Student: The target is a bacterial glutaredoxin: MSDVKERIEKILEEHKAVLFMKGTPSFPQCGFSMRASAILQELGADYFAVDVLEDPEIREGIKVFGNWPTIPQLYVNKELLGGSDILMEMFETGELKAALEA
The starting nanobody, numbered sequentially, is: QVQLQESGGGLVQAGGSLRLSCAASGSLESFIRLGWYRQAPGKQREFVAISIKGLIVYAGSVKGRFTISRDNAKNTVYLQMNSLEPEDTAVYYCNVRTPYYAYWGQGTQVTVSA

Here is the predicted structure of the unmutated complex.
Amino acid sequence: MSDVKERIEKILEEHKAVLFMKGTPSFPQCGFSMRASAILQELGADYFAVDVLEDPEIREGIKVFGNWPTIPQLYVNKELLGGSDILMEMFETGELKAALEA
Amino acid sequence: QVQLQESGGGLVQAGGSLRLSCAASGSLESFIRLGWYRQAPGKQREFVAISIKGLIVYAGSVKGRFTISRDNAKNTVYLQMNSLEPEDTAVYYCNVRTPYYAYWGQGTQVTVSA
Repeated sequence: MSDVKERIEKILEEHKAVLFMKGTPSFPQCGFSMRASAILQELGADYFAVDVLEDPEIREGIKVFGNWPTIPQLYVNKELLGGSDILMEMFETGELKAALEA
Repeated sequence: QVQLQESGGGLVQAGGSLRLSCAASGSLESFIRLGWYRQAPGKQREFVAISIKGLIVYAGSVKGRFTISRDNAKNTVYLQMNSLEPEDTAVYYCNVRTPYYAYWGQGTQVTVSA
């Protein structure tokens, strides 16, 4: 039984929008995480960032939890929207702003 | 390869309703996102509605009038369109996606007359 799943679920319950990323919004540690956090900052989104480099169990657990192979991962209302490339596409179409406001 | 077949389009008077269907050749549960998009003549394709399991998002112009839904047993995505306006005239496309691929239907024409 994976308690990391329960830890992830608790984070998603406590925050409407959660970005699992490498580093922090102030100090991103990879280009994909930097782009994802920059998009959210541009929209003025209220989100909680989880630095997976500080928590190896969450780093690997979030890939299984989301059935998504990479970091970053953005969750809104407990649902995975996607990683860096999908977030850029949704940002460009207005889908991301609409999803954050839902 | 996943094939999508849209149906249910046609000519309708303003204020009327249509239900679009999109039959998928594979299980809807294998996709992370299901969606409807539309393209009016001379305009870029725009999103109409997307469904991500428990999260449903609508474009502002259709919110309250359109409803996306699914029937997993029939592998079919629906768009119920109520209170149609001439500005809703477009070719409507079904889209489904995985982390790696997006699949599009051929589209169905919806024409709303004044």

Tutor: All structures here are computed, and so is every verdict on whether binding rises, falls or holds; nothing is measured.

Student: The first round is I50Q/I56P, in the binder's CDR2. Ile50 grazes the target's Met90 and Glu95, while Ile56 has no lasting contact. What happens?

Tutor: The pair ranks far lower than the starting design, and no reliable complex emerges. Glutamine may be too polar for its site, or proline may distort the backbone, but their effects can't be separated. The start remains our template, the best design so far.

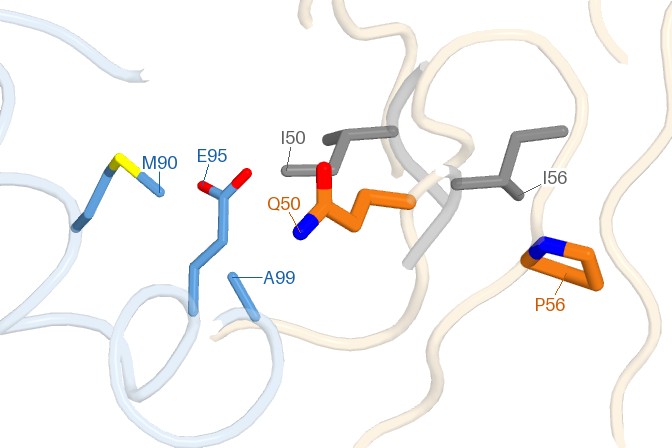
I50Q/I56P near the target's Met90, Glu95 and Ala99, with old side chains gray, new ones orange and target residues blue. The close-ups each come from a single predicted structure, whose polar contacts are dashed; the description keeps to bonds found in a majority of the models.

Student: What about R33V in CDR1? Arg33 lightly touches the target's Ile86, Met90 and Glu95.

Tutor: It is predicted to bind worse, and its placement on the target is uncertain. A positive charge near Glu95 probably matters more than those light contacts suggest.

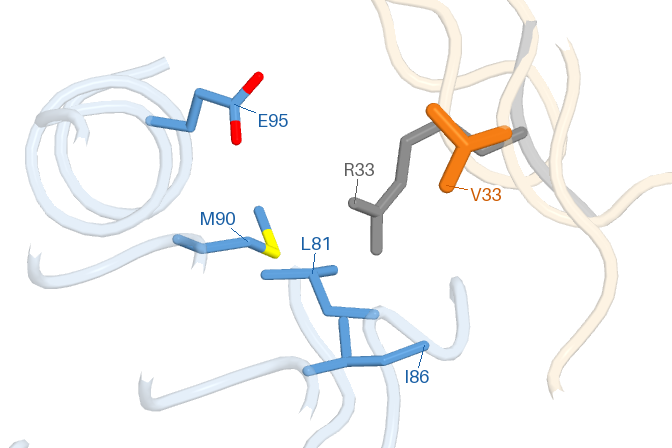
R33V overlaid on the template's pose, with the target's Leu81, Ile86, Met90 and Glu95.

Student: In CDR2, Val57 rests against Ala98 and Ala99 of a target helix. How does V57N fare?

Tutor: It is a far poorer predicted binder, with no dependable pose. Alanine methyl groups offer an amide no hydrogen bonds, so this patch likely needs a nonpolar partner.

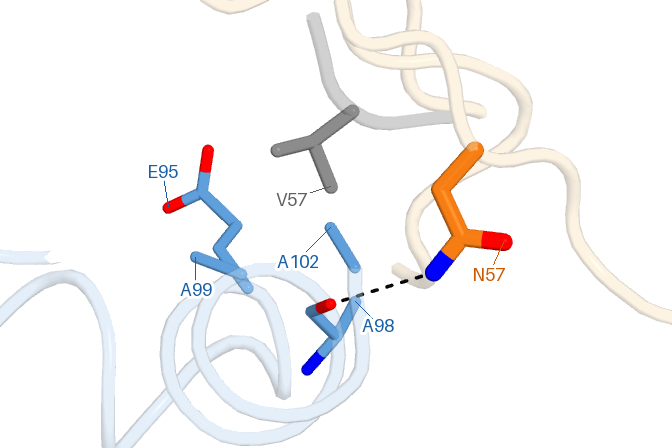
V57N beside the target's Glu95, Ala98, Ala99 and Ala102.

Student: K53G removes a CDR2 lysine that just brushes the target's Glu79. What follows?

Tutor: That ranks higher and becomes the template. Gly53 still only brushes Glu79, so the contacts don't explain the gain. Perhaps glycine lets the loop turn with less strain.

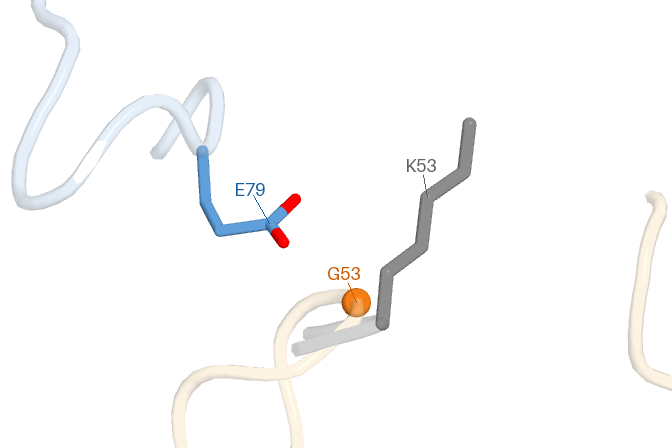
K53G next to the target's Glu79.

Student: Next is Y58H/Y100G. Tyr58 in CDR2 skims the target's Ala98, and Tyr100 in CDR3 lies against its Pro69.

Tutor: The ranking is about the same, and the template stays. His58 keeps the light touch, while Gly100 has no persistent contact. Neither tyrosine seems essential, although opposing effects could be cancelling.

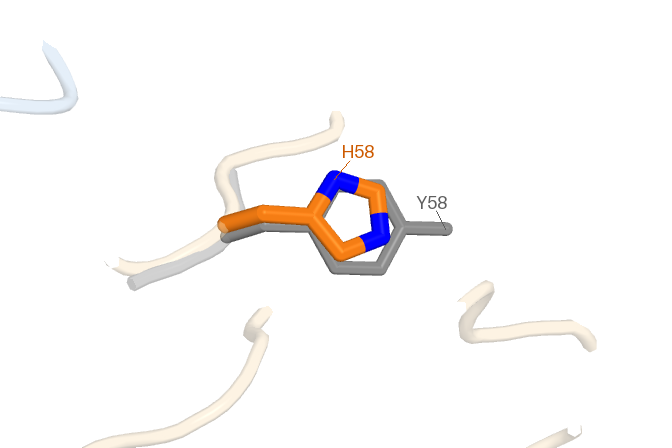
Y58H, with no target residue close enough to be drawn.

Student: And V57M/Y58N? Val57 covers the target's Ala98 and Ala99, and Tyr58 is at the edge of Ala98.

Tutor: Together they are predicted to impair binding greatly, leaving no trustworthy pose. Methionine is nonpolar but may be too long for the alanine patch. Asn58 could also be responsible.

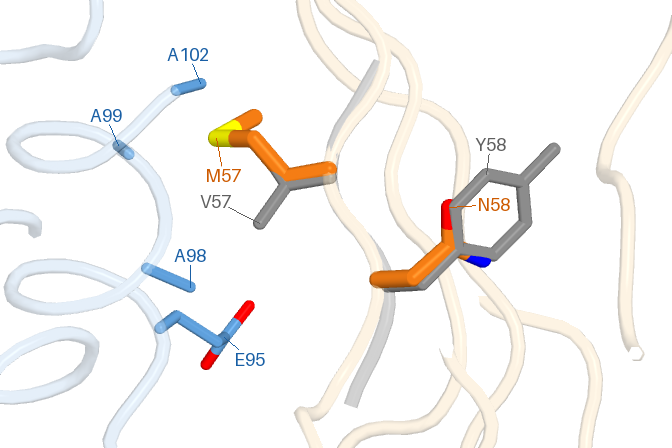
V57M/Y58N near the target's Glu95, Ala98, Ala99 and Ala102.

Student: Ile52 in CDR2 sits against Leu81, on a target strand. What does I52V do?

Tutor: The variant ranks lower. Val52 still reaches Leu81, but with one carbon fewer it presumably fills the space less snugly.

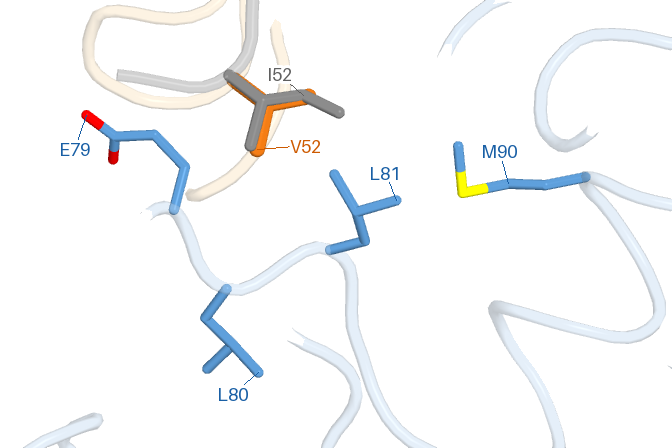
I52V among the target's Glu79, Leu80, Leu81 and Met90.

Student: I52T/Y100V changes that same partner of the target's Leu81, along with the tyrosine on its Pro69. What is the verdict?

Tutor: This design is predicted to bind far worse and has no convincing pose. Since Tyr100 was replaced earlier at little apparent cost, I suspect Thr52, which is shorter than isoleucine and brings a hydroxyl to a hydrophobic contact. The pair can't establish that, though.

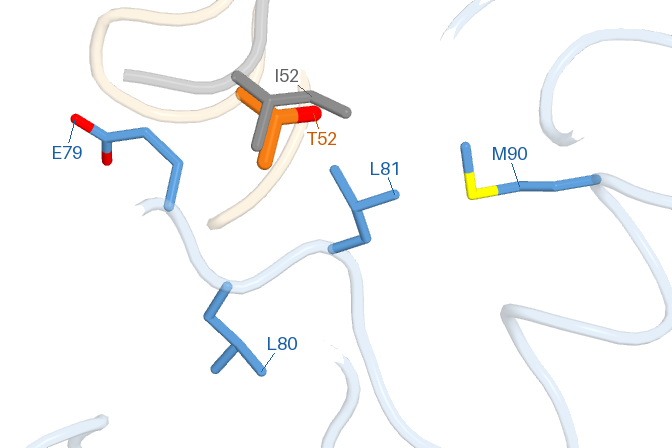
I52T among the target's Glu79, Leu80, Leu81 and Met90.

Student: In the current template, Ile50 presses against the target's Glu95. How about I50V alone?

Tutor: It is a poorer predicted binder. Val50 keeps that contact, and the binder's framework Phe47 gains one with the target's Ala98, but the backbone hydrogen bond from binder Gly54 to target Glu79 disappears. The smaller side chain may let the binder shift, pulling the loop out of position.

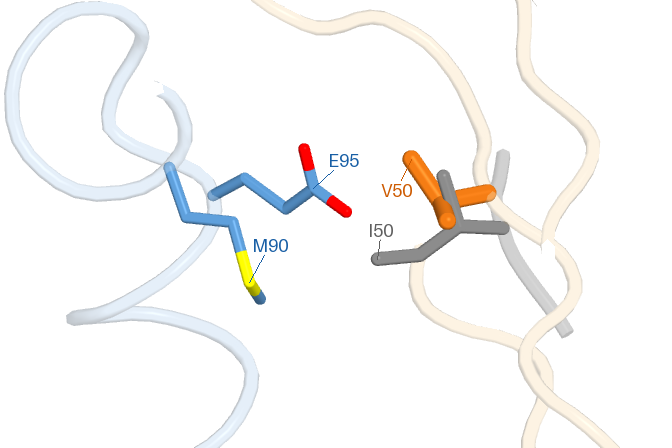
I50V with the target's Met90 and Glu95.

Student: Leu55 in CDR2 nestles against the target's Val76 and Glu79. What comes of L55I?

Tutor: It ranks far lower, and the complex can't be modelled with confidence. The two residues are equally large and similarly hydrophobic, so shape is the likely issue. Isoleucine branches right beside the backbone, which may suit neither the loop nor the space against the target.

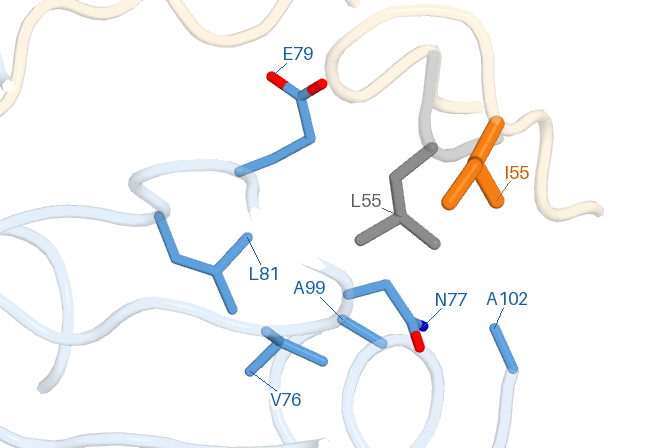
L55I with the target's Val76, Asn77, Glu79, Leu81, Ala99 and Ala102.

Student: G53N puts a side chain where the binder's glycine hardly meets the target's Glu79. How does it compare?

Tutor: The substitution is predicted to impair binding. Asn53 leans on Glu79 and hydrogen-bonds to the backbone of the target's Leu80, yet the binder's Gly54 loses its backbone bond to Glu79. New contacts needn't repay a lost one. With both lysine and asparagine ranking below glycine, this position seems to serve mainly the loop's shape.

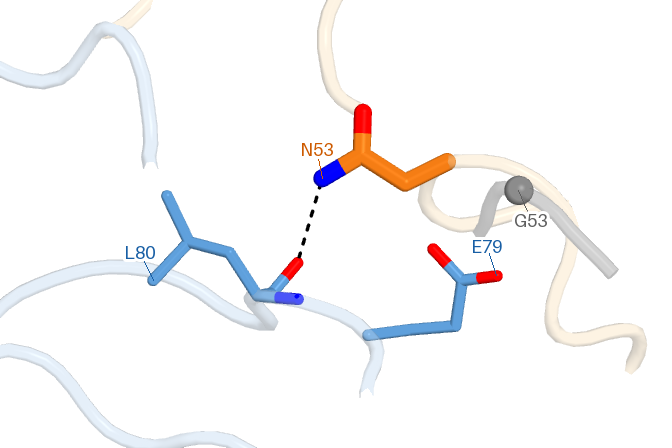
G53N beside the target's Glu79 and Leu80.

Student: In CDR1, Ile32 lies on the target's Trp68. What about I32R?

Tutor: That design is predicted to bind worse. Arg32 leaves the tryptophan and hydrogen-bonds to the target's Leu80 backbone. Elsewhere, binder Phe47 gains contact with target Ala98, while binder Arg97 loses its packing against target Ile86. The new polar bond probably can't make up for the hydrophobic contacts given away.

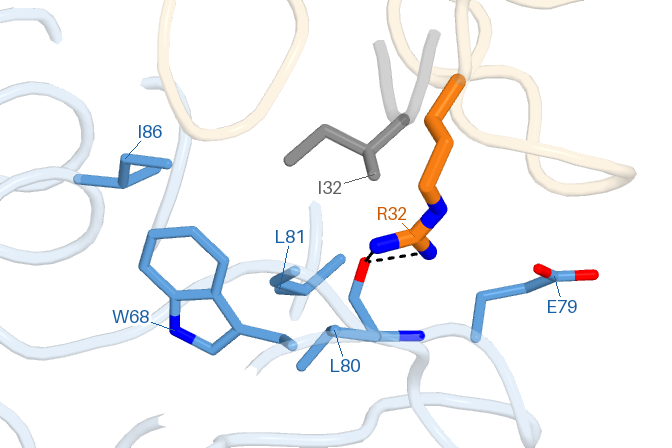
I32R with the target's Trp68, Glu79, Leu80, Leu81 and Ile86.

Student: Pro99 in CDR3 also contacts the target's Trp68. What does P99Q bring?

Tutor: It ranks far higher, and we carry it forward as the template. Gln99 keeps Trp68 and also reaches the target's Pro69. The longer side chain likely covers more of that loop, and removing proline may free CDR3 to settle against it.

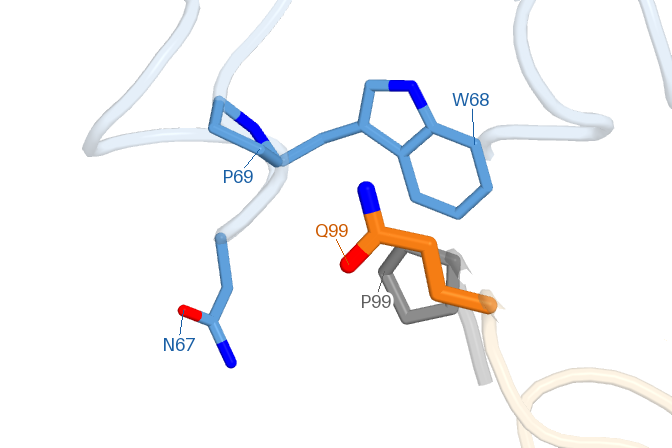
P99Q by the target's Asn67, Trp68 and Pro69.

Student: Now G54L/R97G. Gly54 makes the backbone bond to the target's Glu79. Arg97, in CDR3, lies against its Ile86 and forms a salt bridge with its Glu89.

Tutor: The result is a far poorer predicted binder, without a credible pose. Glycine can supply neither arginine's charge nor its packing, which is a plausible cause, but Leu54 may contribute too.

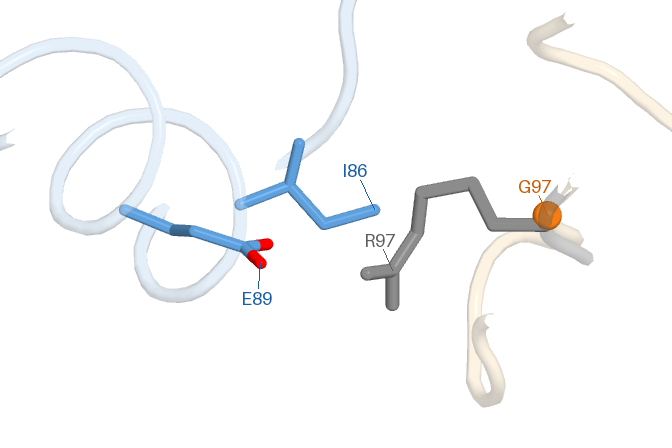
R97G overlaid on the template's pose, with the target's Ile86 and Glu89.

Student: V57I adds a carbon to the valine facing the target's Ala98 and Ala99. Where does it rank?

Tutor: Lower than the template, although Ile57 touches both alanines. Taken with the asparagine and methionine variants, this suggests a close fit that wants a side chain both small and nonpolar.

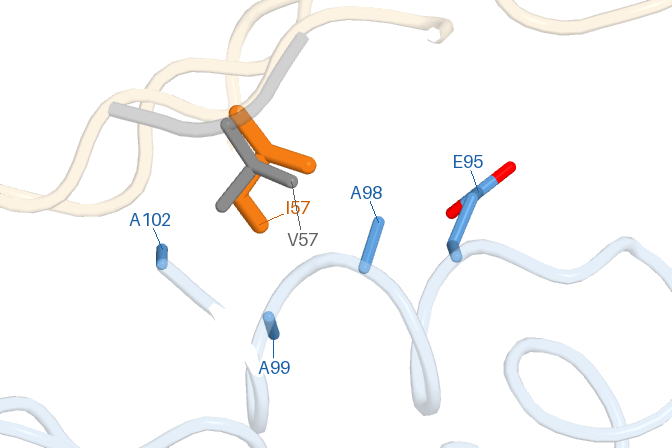
V57I beside the target's Glu95, Ala98, Ala99 and Ala102.

Student: Leu55 now contacts the target's Val76, Asn77 and Glu79. What happens with L55Q?

Tutor: It is predicted to bind far worse. Gln55 hydrogen-bonds to Asn77 and the Val76 backbone while staying against Glu79, and binder Ile52 picks up target Met90. However, Gly54's backbone bond to Glu79 is lost. Given the isoleucine result, the site appears to need leucine's shape as well as its hydrophobicity.

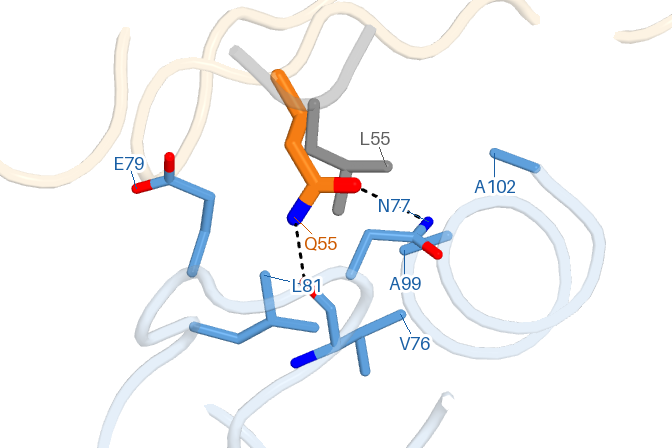
L55Q with the target's Val76, Asn77, Glu79, Leu81, Ala99 and Ala102.

Student: And G54E/A102K? Gly54 bonds through its backbone to the target's Glu79, and the binder's own Ala102, in CDR3, has no stable contact.

Tutor: The pair is predicted to improve binding and becomes the template. Glu54 preserves the backbone bond, so glycine isn't required there. Lys102 forms a salt bridge with the target's Glu89, alongside Arg97. That added charge pairing is an appealing explanation, but neither substitution appears alone, so neither can take the credit.

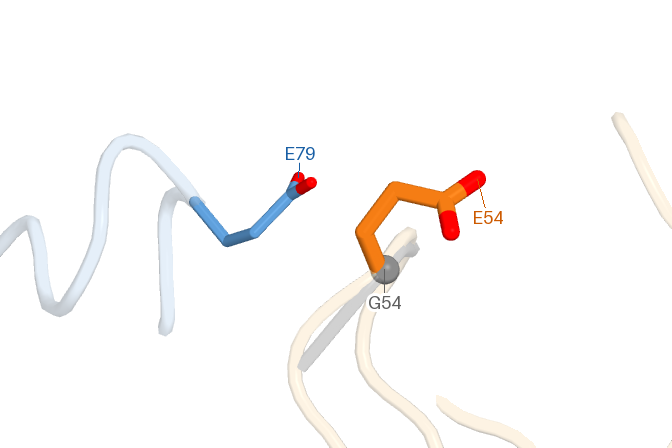
G54E next to the target's Glu79.

Student: Which design comes out best overall?

Tutor: The one carrying K53G/G54E/P99Q/A102K. It ranks far higher than the start, and its interface is modelled with confidence. Its sequence is: QVQLQESGGGLVQAGGSLRLSCAASGSLESFIRLGWYRQAPGKQREFVAISIGELIVYAGSVKGRFTISRDNAKNTVYLQMNSLEPEDTAVYYCNVRTQYYKYWGQGTQVTVSA

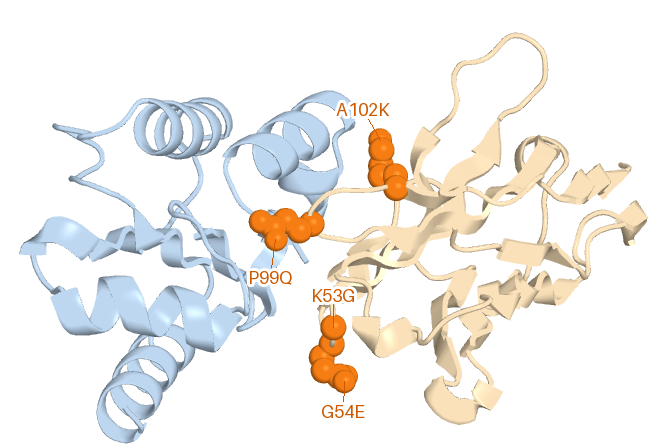
The whole final complex, with the target pale blue, the binder pale orange and side chains that differ from the start as orange spheres.

Student: So what does this target want from a binder?

Tutor: The predictions favor closely fitted nonpolar side chains in CDR2: Ile50 against the target's Glu95, Ile52 on Leu81, Leu55 on Val76 and Glu79, and Val57 on Ala98 and Ala99. Glycine suits binder position 53, and position 54 should keep its backbone bond to Glu79, since every variant seen to lose it ranks lower.

They also favor positive charge facing the target's acidic helix residues. In the final model, the binder's Arg97 and Lys102 pair with Glu89, and its Arg33 pairs with Glu95. The target's Trp68 is best covered by hydrophobic Ile32 and by Gln99, which extends to Pro69. Framework Tyr37 hydrogen-bonds to Glu95, and Phe47 lies over Gly94, Glu95 and Ala98, though neither is varied here. Binder positions 58 and 100 look more tolerant.

The predictions argue against shortening Ile50 or Ile52, enlarging Val57, moving Leu55's branch point, removing the arginines, or trading nonpolar packing for polar side chains, even ones that make new hydrogen bonds.